Side-chain replacements in an antibody Fv against the mouse prothrombin kringle domain

The target was the kringle domain of mouse prothrombin: CLTERGRLYQGNLAVTTLGSPCLPWNSLPAKTLSKYQDFDPEVKLVENFCRNPDWDEEGAWCYVAGQPGDFEYCNLNY

Starting Fv, numbered sequentially along each chain: VH: QVQLQESGPGLVKPSETLSLTCTVSGFPVEYGYWHWVRQAPGKGLEWLGVILYNGNTFYNTPFTSRLTISVDTSKNQFSLKLSSVTAADTAVYYCARGPLRKEFHWGQGTLVTVSS VL: EIVLTQSPDFQSVTPKEKVTITCRASQSVERYLHWYQQKPDQSPKLLIKHAKTLQSGIPSRFSGSGSGTDFTLTINSLEAEDAATYYCQQTDTYPVTFGQGTKLEIK

This is the structural model for those sequences.
């Protein structure tokens, strides 16, 4: 279900629009994990799937490899 | 795209409460991450606080005793109340939206003068 | 609180030259630093988000670099319309904080 800029998306897409593999949500450094408490708890951060836990206007996203904090948006309009 | 417009009185007397409203278009106000920022004439930007989707607020330390941010879902608005104002509170006030770790989408700003 | 210190506070620059503005954070903000341009009587205008991503509609002469604590905004070949005050903003941690601003003037 692709509603509300992908906020309700619960699918298994794990690659960004730029082709980068998503990192598992639980694999990130403690500083980043600590920010999840400010996310919408109804958005379940499962494995490395694209999600929109902060209701980003550009849609679902994930963390990617690179510098700390790197993230990219996912295309859910397939 | 979210559109934000500040409204409220441009003049407030010292010791009274400054009250502003931000009208949100194109995005439901209940989704949270609504901020107030101000800029005194000729000065830099000062973040006042935020209200999240769950109603929790974070206020910048100097304002914790005077600031209230609230949401009115029936009007798709959020608001600022700053009590006990002085001339130091004269500024352009901006509303904005930005989830944590994301950039702000800004309103146009409204000047509030506290006349002593 | 994360303090952002910009350098310089003010710079008078010749058109067509390269301008570099720096922002140092008192602790790591990773990539969650954004650059804004502000002209008199206007709200801040986003130029660069997440340290180096150019916002749609912003001329390519603007670029950003850095991560962690040291960030740079670069304007290649300055134009007269770039006279403005520039701010860095971190959104990694509440309270959200801004640099003190860098005012650029032409000439």
């Amino acid at each position: 279900c692709l509603t509300e800029r992908g906020r309700l998306y619960q699918g298994n897409l794990a690659v960004t629009t730029l082709g980068s593999p998503c990192l598992p949500w639980n694999s990130l450094p403690a500083k980043t994990l600590s920010k999840y408490q400010d996310f919408d708890p109804e958005v379940k951060l499962v494995e490395n799937f694209c999600r929109n836990p902060d209701w980003d206007e550009e849609g679902a996203w994930c963390y990617v490899a690179g510098q700390p904090g790197d993230f990219e948006y996912c295309n859910l309009n397939y | 795209q979210v559109q934000l417009q500040e409204s409220g009185p441009g003049l407030v007397k010292p010791s009274e409460t400054l009250s502003l409203t931000c009208t949100v278009s194109g995005f439901p106000v209940e989704y949270g991450y609504w901020h107030w920022v101000r800029q005194a004439p000729g000065k830099g930007l000062e973040w006042l606080g935020v209200i999240l989707y769950n109603g929790n607020t974070f206020y910048n330390t100097p304002f914790t005793s005077r600031l209230t941010i609230s949401v009115d879902t029936s009007k798709n608005q959020f608001s600022l109340k700053l009590s006990s104002v002085t001339a130091a509170d004269t500024a352009v006030y901006y509303c904005a939206r930005g989830p944590l770790r994301k950039e702000f989408h800004w309103g146009q700003g409204t000047l509030v003068t506290v006349s002593s | 609180e994360i303090v952002l210190t910009q350098s310089p506070d003010f710079q008078s620059v010749t058109p067509k030259e390269k301008v570099t503005i720096t922002c140092r954070a008192s602790q790591s903000v990773e990539r969650y630093l954004h650059w804004y341009q502000q002209k008199p009587d206007q709200s801040p205008k986003l130029l660069i988000k997440h340290a180096k991503t150019l916002q749609s509609g912003i001329p390519s002469r603007f670029s950003g670099s850095g991560s962690g604590t040291d960030f740079t905004l670069t304007i290649n070949s300055l134009e007269a319309e770039d006279a403005a005050t520039y701010y860095c903003q971190q959104t990694d941690t509440y309270p959200v904080t801004f640099g003190q601003g860098t005012k650029l003037e032409i000439k």

All structures and binding effects described here came from computation, not measurement.

1. Heavy-chain L100Y with light-chain S28Y ranked far lower than the starting design, which remained the parent sequence (the best so far). The leucine had rested against target K35, and the serine's backbone had hydrogen-bonded to target K31. The variant could not be placed reliably, leaving the cause unresolved.

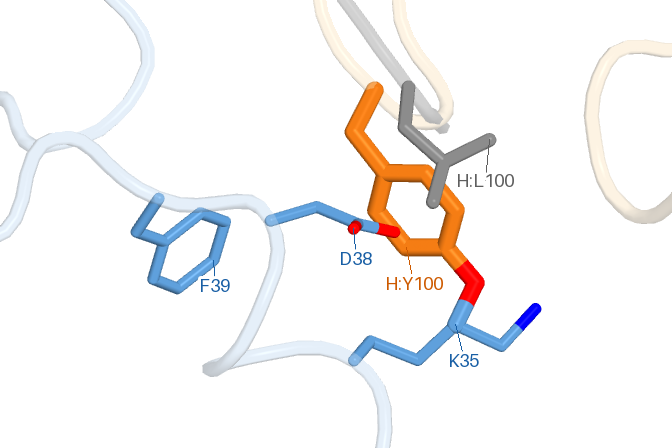
Heavy-chain L100Y near target K35, D38 and F39, with the old side chain gray, the new one orange and target residues blue. Throughout, dashed lines are the polar contacts of just the one model drawn; only those that persist from model to model count as bonds in the text.

2. Heavy-chain R101K gave a large predicted gain and was carried forward. Arginine had hydrogen-bonded to target T32 and Y63 and touched K35. Lysine instead formed salt bridges with target D54 and D56 and lay against W61 and F71, suggesting that this acidic, aromatic pocket suited a compact charge on a flexible chain. Neighboring heavy-chain K102 gave up target D54 and F71 for E58 and Y73.

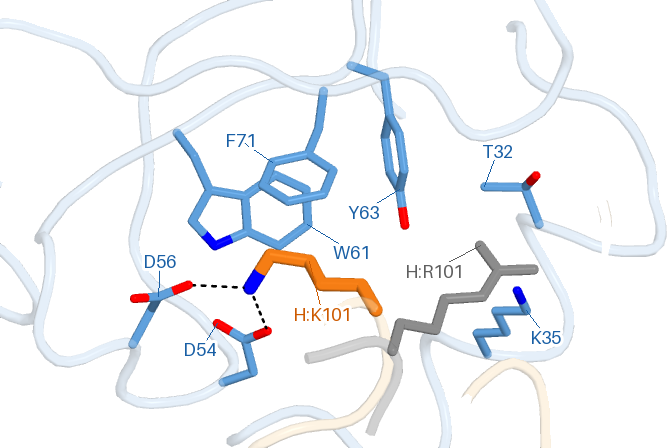
Heavy-chain R101K with target T32, K35, D54, D56, W61, Y63 and F71.

3. Light-chain S28A left predicted binding about the same and was not kept. The hydrogen bond to target K31 came from the backbone and persisted, so the serine hydroxyl appeared dispensable.

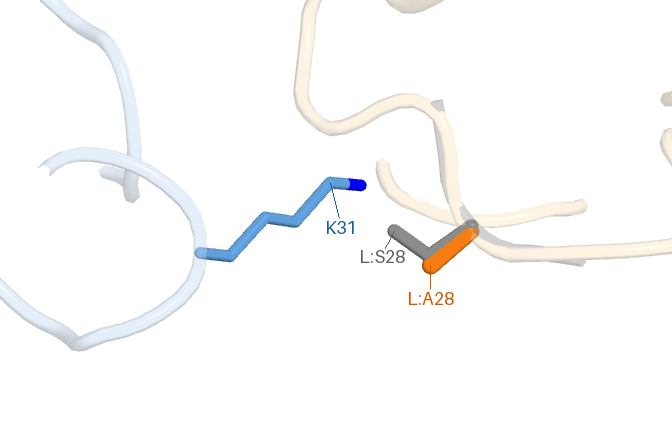
Light-chain S28A beside target K31.

4. Heavy-chain G26D with light-chain Y32W and H50F came out far behind in the prediction. The glycine had only grazed target R5, but both light-chain rings had met target F71, and the tyrosine had hydrogen-bonded to the target G69 backbone. Disturbing those rings may have mattered, although no dependable model of the complex emerged.

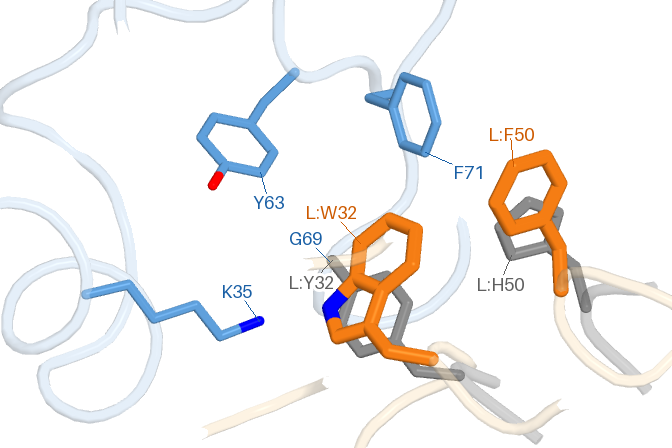
Light-chain Y32W and H50F near target G69 and F71.

5. Predicted binding was much weaker with heavy-chain L100H and light-chain S28K and Y32D. Histidine reached target K35 and F39, and lysine kept the backbone bond to target K31. Aspartate lost the tyrosine's hold on target G69 and F71, a plausible cause that this round did not isolate.

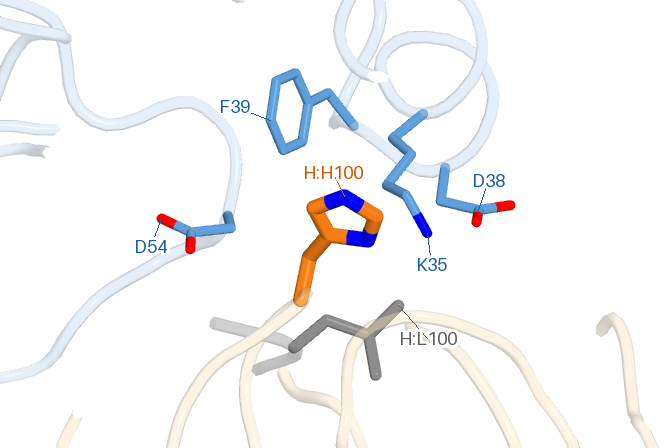
Heavy-chain L100H near target K35, F39 and D54.

6. Heavy-chain K101R with light-chain E30F produced a large predicted loss. Arginine retained lysine's pocket partners, but heavy-chain R97 and K102 lost bonds to target E57 and Y73, respectively. Phenylalanine traded a salt bridge with target K35 for contact with G69. Given round 2, the bulkier arginine was the likelier liability.

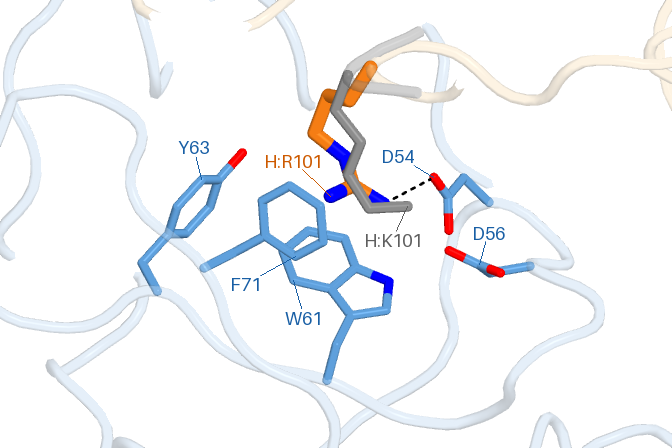
Heavy-chain K101R among target D54, D56, W61 and F71.

7. Heavy-chain K101S ranked lower than the parent sequence. Short, uncharged serine lost the pocket contacts and only brushed target K35. Heavy-chain K102 returned to target D54 and F71, perhaps compensating in part, but released E58 and Y73.

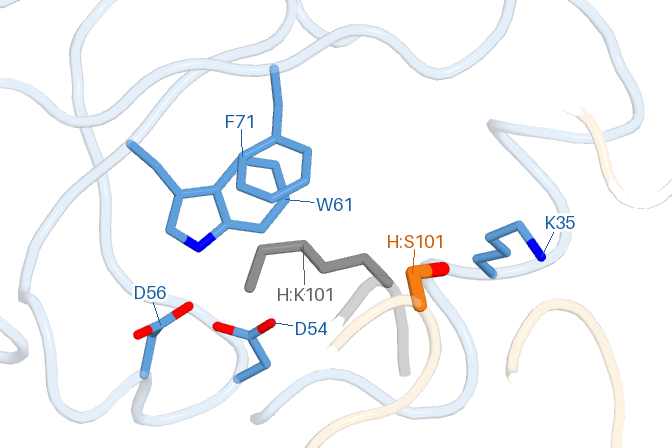
Heavy-chain K101S with target K35, D54, D56, W61 and F71.

8. Light-chain S28D and E30M came out ahead in the prediction, and both entered the parent sequence. Aspartate kept the backbone bond to target K31 and added packing against it. Methionine gave up the salt bridge to target K35 but extended contact from K31 and P68 to G69. A nonpolar side chain may have suited that patch, although the two contributions were not separated.

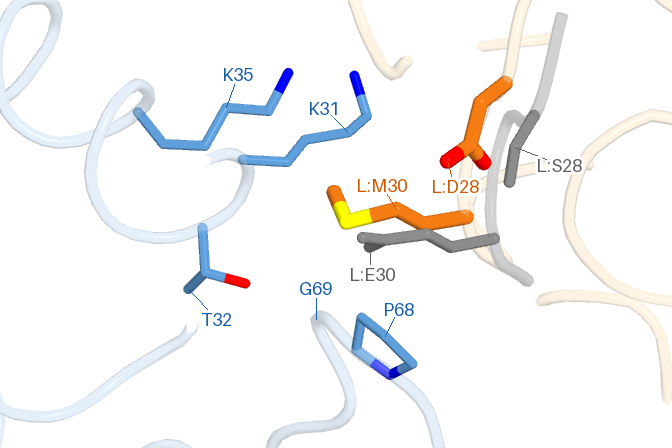
Light-chain E30M and S28D near target K31, K35, P68 and G69.

9. Heavy-chain Y53F and K101R made predicted binding much weaker. Phenylalanine added target F39 and P41 to the tyrosine's contacts with D40 and W55, while arginine kept lysine's partners. These contacts did not explain the loss, though it echoed the earlier results with arginine.

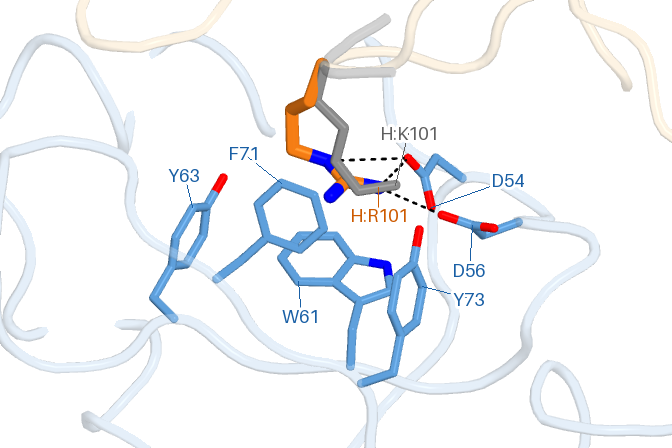
Heavy-chain K101R among target D54, D56, W61, F71 and Y73.

10. Heavy-chain Y53F and F58Y with light-chain M30F yielded a predicted gain, and all three were retained. Heavy-chain F53 spread across target F39, D40, P41 and W55. Heavy-chain Y58 hydrogen-bonded to target D38, presumably through its added hydroxyl, where phenylalanine had made no lasting contact. Light-chain F30 covered the same patch as methionine. The gain could not be assigned to any one replacement.

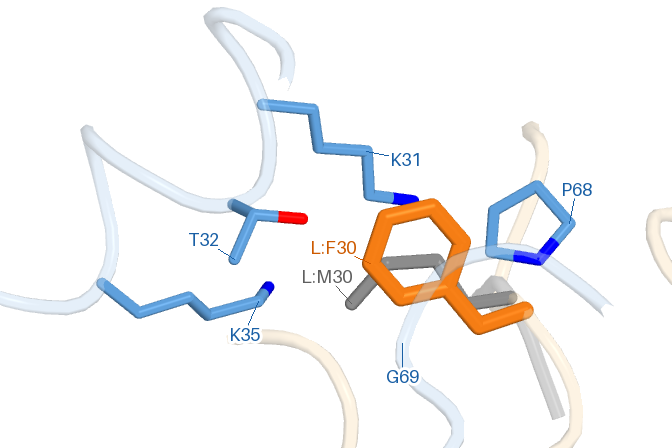
Light-chain M30F against target K31, P68 and G69.

11. Heavy-chain L100N and K101L with light-chain V29Y ranked far lower. Asparagine hydrogen-bonded to target K35 and D54, and tyrosine leaned on target K31, but the Fv shifted position. The new leucine lay against target K35, outside the pocket, so the lost salt bridges probably outweighed the added contacts.

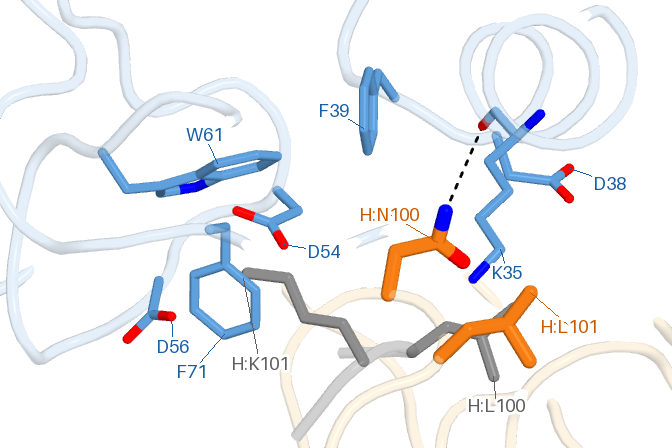
Heavy-chain K101L and L100N near target K35, F39, D54 and D56.

12. A large predicted loss followed heavy-chain Y33R and K101W with light-chain Y94Q. Arginine forfeited the tyrosine's bond to the target D38 backbone and its packing against D54 and W55. Tryptophan settled outside the pocket on target K35 and F39, glutamine lost a marginal contact with D38, and the Fv moved. Either heavy-chain replacement could have been costly.

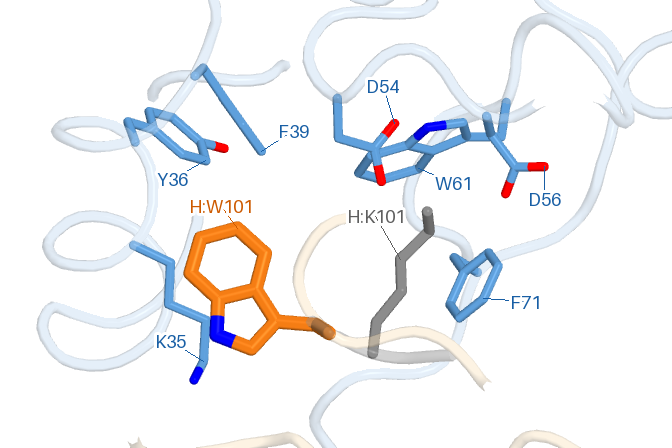
Heavy-chain K101W with target K35, F39, D54 and D56.

13. Heavy-chain Y33R and K101Y came out far behind in the prediction. No reliable binding arrangement was found. The pair removed both a ring that had met target D54 and W55 and the lysine that had bridged target D54 and D56, plausibly undermining the same region twice.

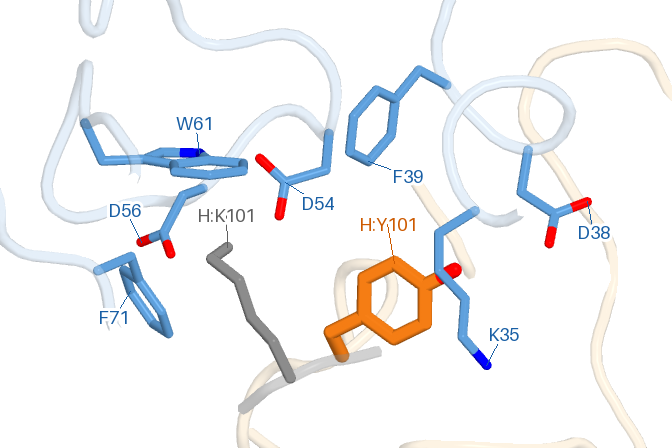
Heavy-chain K101Y near target D54, D56, W61 and F71.

14. Heavy-chain Y31M and Y33W with light-chain F30W ranked about level with the parent sequence and were not adopted. Methionine exchanged target E4 for L2 and E57, and heavy-chain W33 bonded to the target backbone at D54 instead of D38. Light-chain W30 added target T32 and K35. Broader contact brought no net predicted benefit.

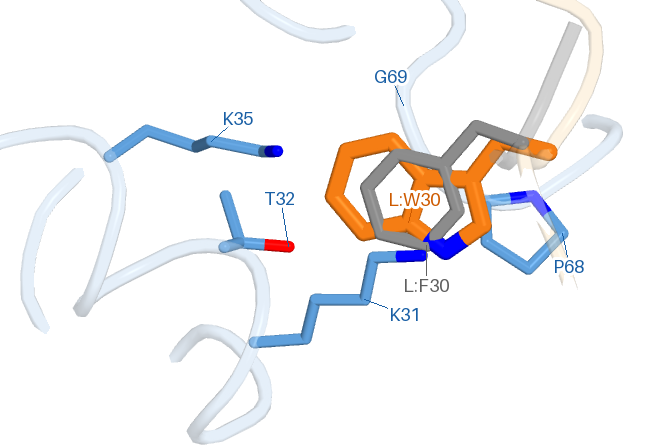
Light-chain F30W beside target K31, T32, K35, P68 and G69.

15. Heavy-chain R97H made little difference to predicted binding and was set aside. Histidine lost arginine's salt bridge with target E57 and its hydrogen bond to the W55 backbone. Either these contributed little, or new contacts, including light-chain S67 with target Q67, offset them.

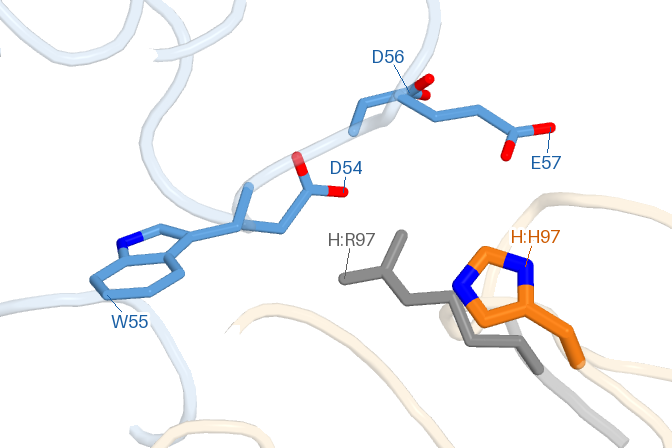
Heavy-chain R97H near target W55 and E57.

16. Light-chain T93M was roughly neutral in the prediction, leaving the parent sequence unchanged. Threonine had scarcely reached target K35 and methionine found no consistent partner, as expected of a peripheral position.

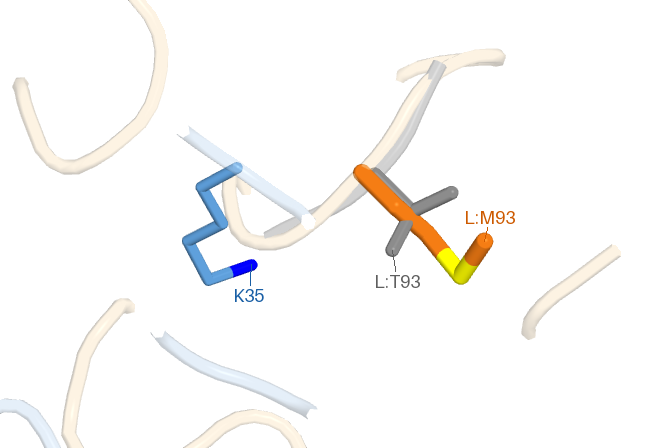
Light-chain T93M near target K35.

17. Predicted binding was weaker with heavy-chain F53L and K102Y. The smaller leucine kept target F39 and D40 but lost P41 and W55. Tyrosine hydrogen-bonded to target D56 and touched D54 and F71, but lacked lysine's salt bridges to D56 and E58. Reduced packing, lost charge or both may have been responsible.

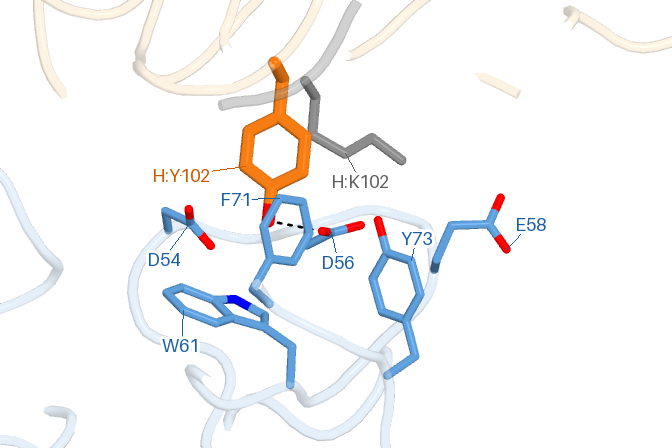
Heavy-chain K102Y among target D54, D56, E58, F71 and Y73.

18. Heavy-chain F53R, Y58R and K101R came out about even with the parent sequence in the prediction and were not kept. Heavy-chain R53 formed salt bridges with target D40 and E42, despite lying near the like-charged target R7. Heavy-chain R58 paired with target D38, and heavy-chain R101 preserved the pocket contacts. The new charge pairs may have offset a cost of arginine in the pocket.

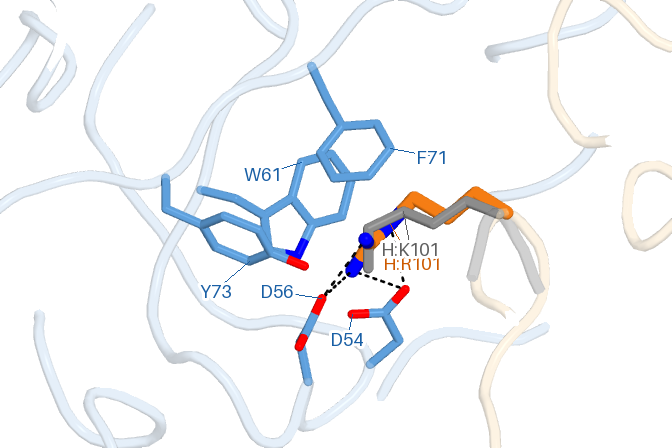
Heavy-chain K101R with target D54, D56, W61, F71 and Y73.

The best design came from round 10 and ranked far higher than the start. It carried heavy-chain Y53F, F58Y and R101K with light-chain S28D and E30F: VH: QVQLQESGPGLVKPSETLSLTCTVSGFPVEYGYWHWVRQAPGKGLEWLGVILFNGNTYYNTPFTSRLTISVDTSKNQFSLKLSSVTAADTAVYYCARGPLKKEFHWGQGTLVTVSS VL: EIVLTQSPDFQSVTPKEKVTITCRASQDVFRYLHWYQQKPDQSPKLLIKHAKTLQSGIPSRFSGSGSGTDFTLTINSLEAEDAATYYCQQTDTYPVTFGQGTKLEIK

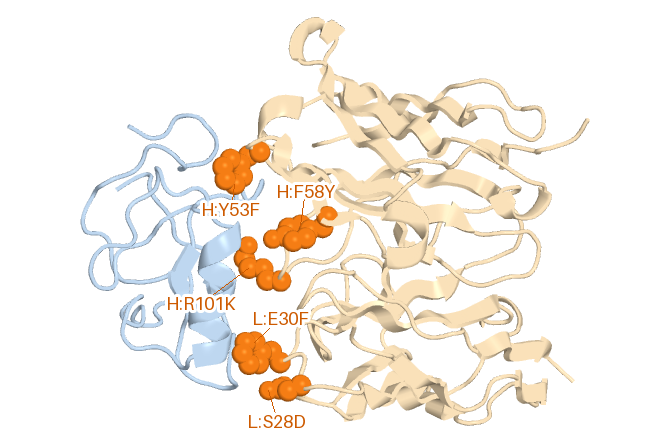
The final complex, with the target pale blue, the Fv pale orange and side chains differing from the start as orange spheres.

Above all, the predictions favored lysine at heavy-chain 101, paired with target D54 and D56 and flanked by W61 and F71. A second lysine at heavy-chain 102 complemented target D56 and E58. Around that center, the best-ranked design placed aromatic rings at heavy-chain 33 and 53, a hydrogen-bond donor at heavy-chain 58 facing target D38, a nonpolar side chain at light-chain 30 over target P68, and light-chain Y32 and H50 against target F71. Support for these surrounding positions was less direct because they were changed only in combination. Light-chain 28 bonded to target K31 through its backbone and appeared more tolerant.

The predictions argued against uncharged residues at heavy-chain 101, whether small or bulky, and against arginine there, which drew level only alongside new salt bridges elsewhere. They also disfavored the combinations that replaced light-chain Y32 or put arginine at heavy-chain 33.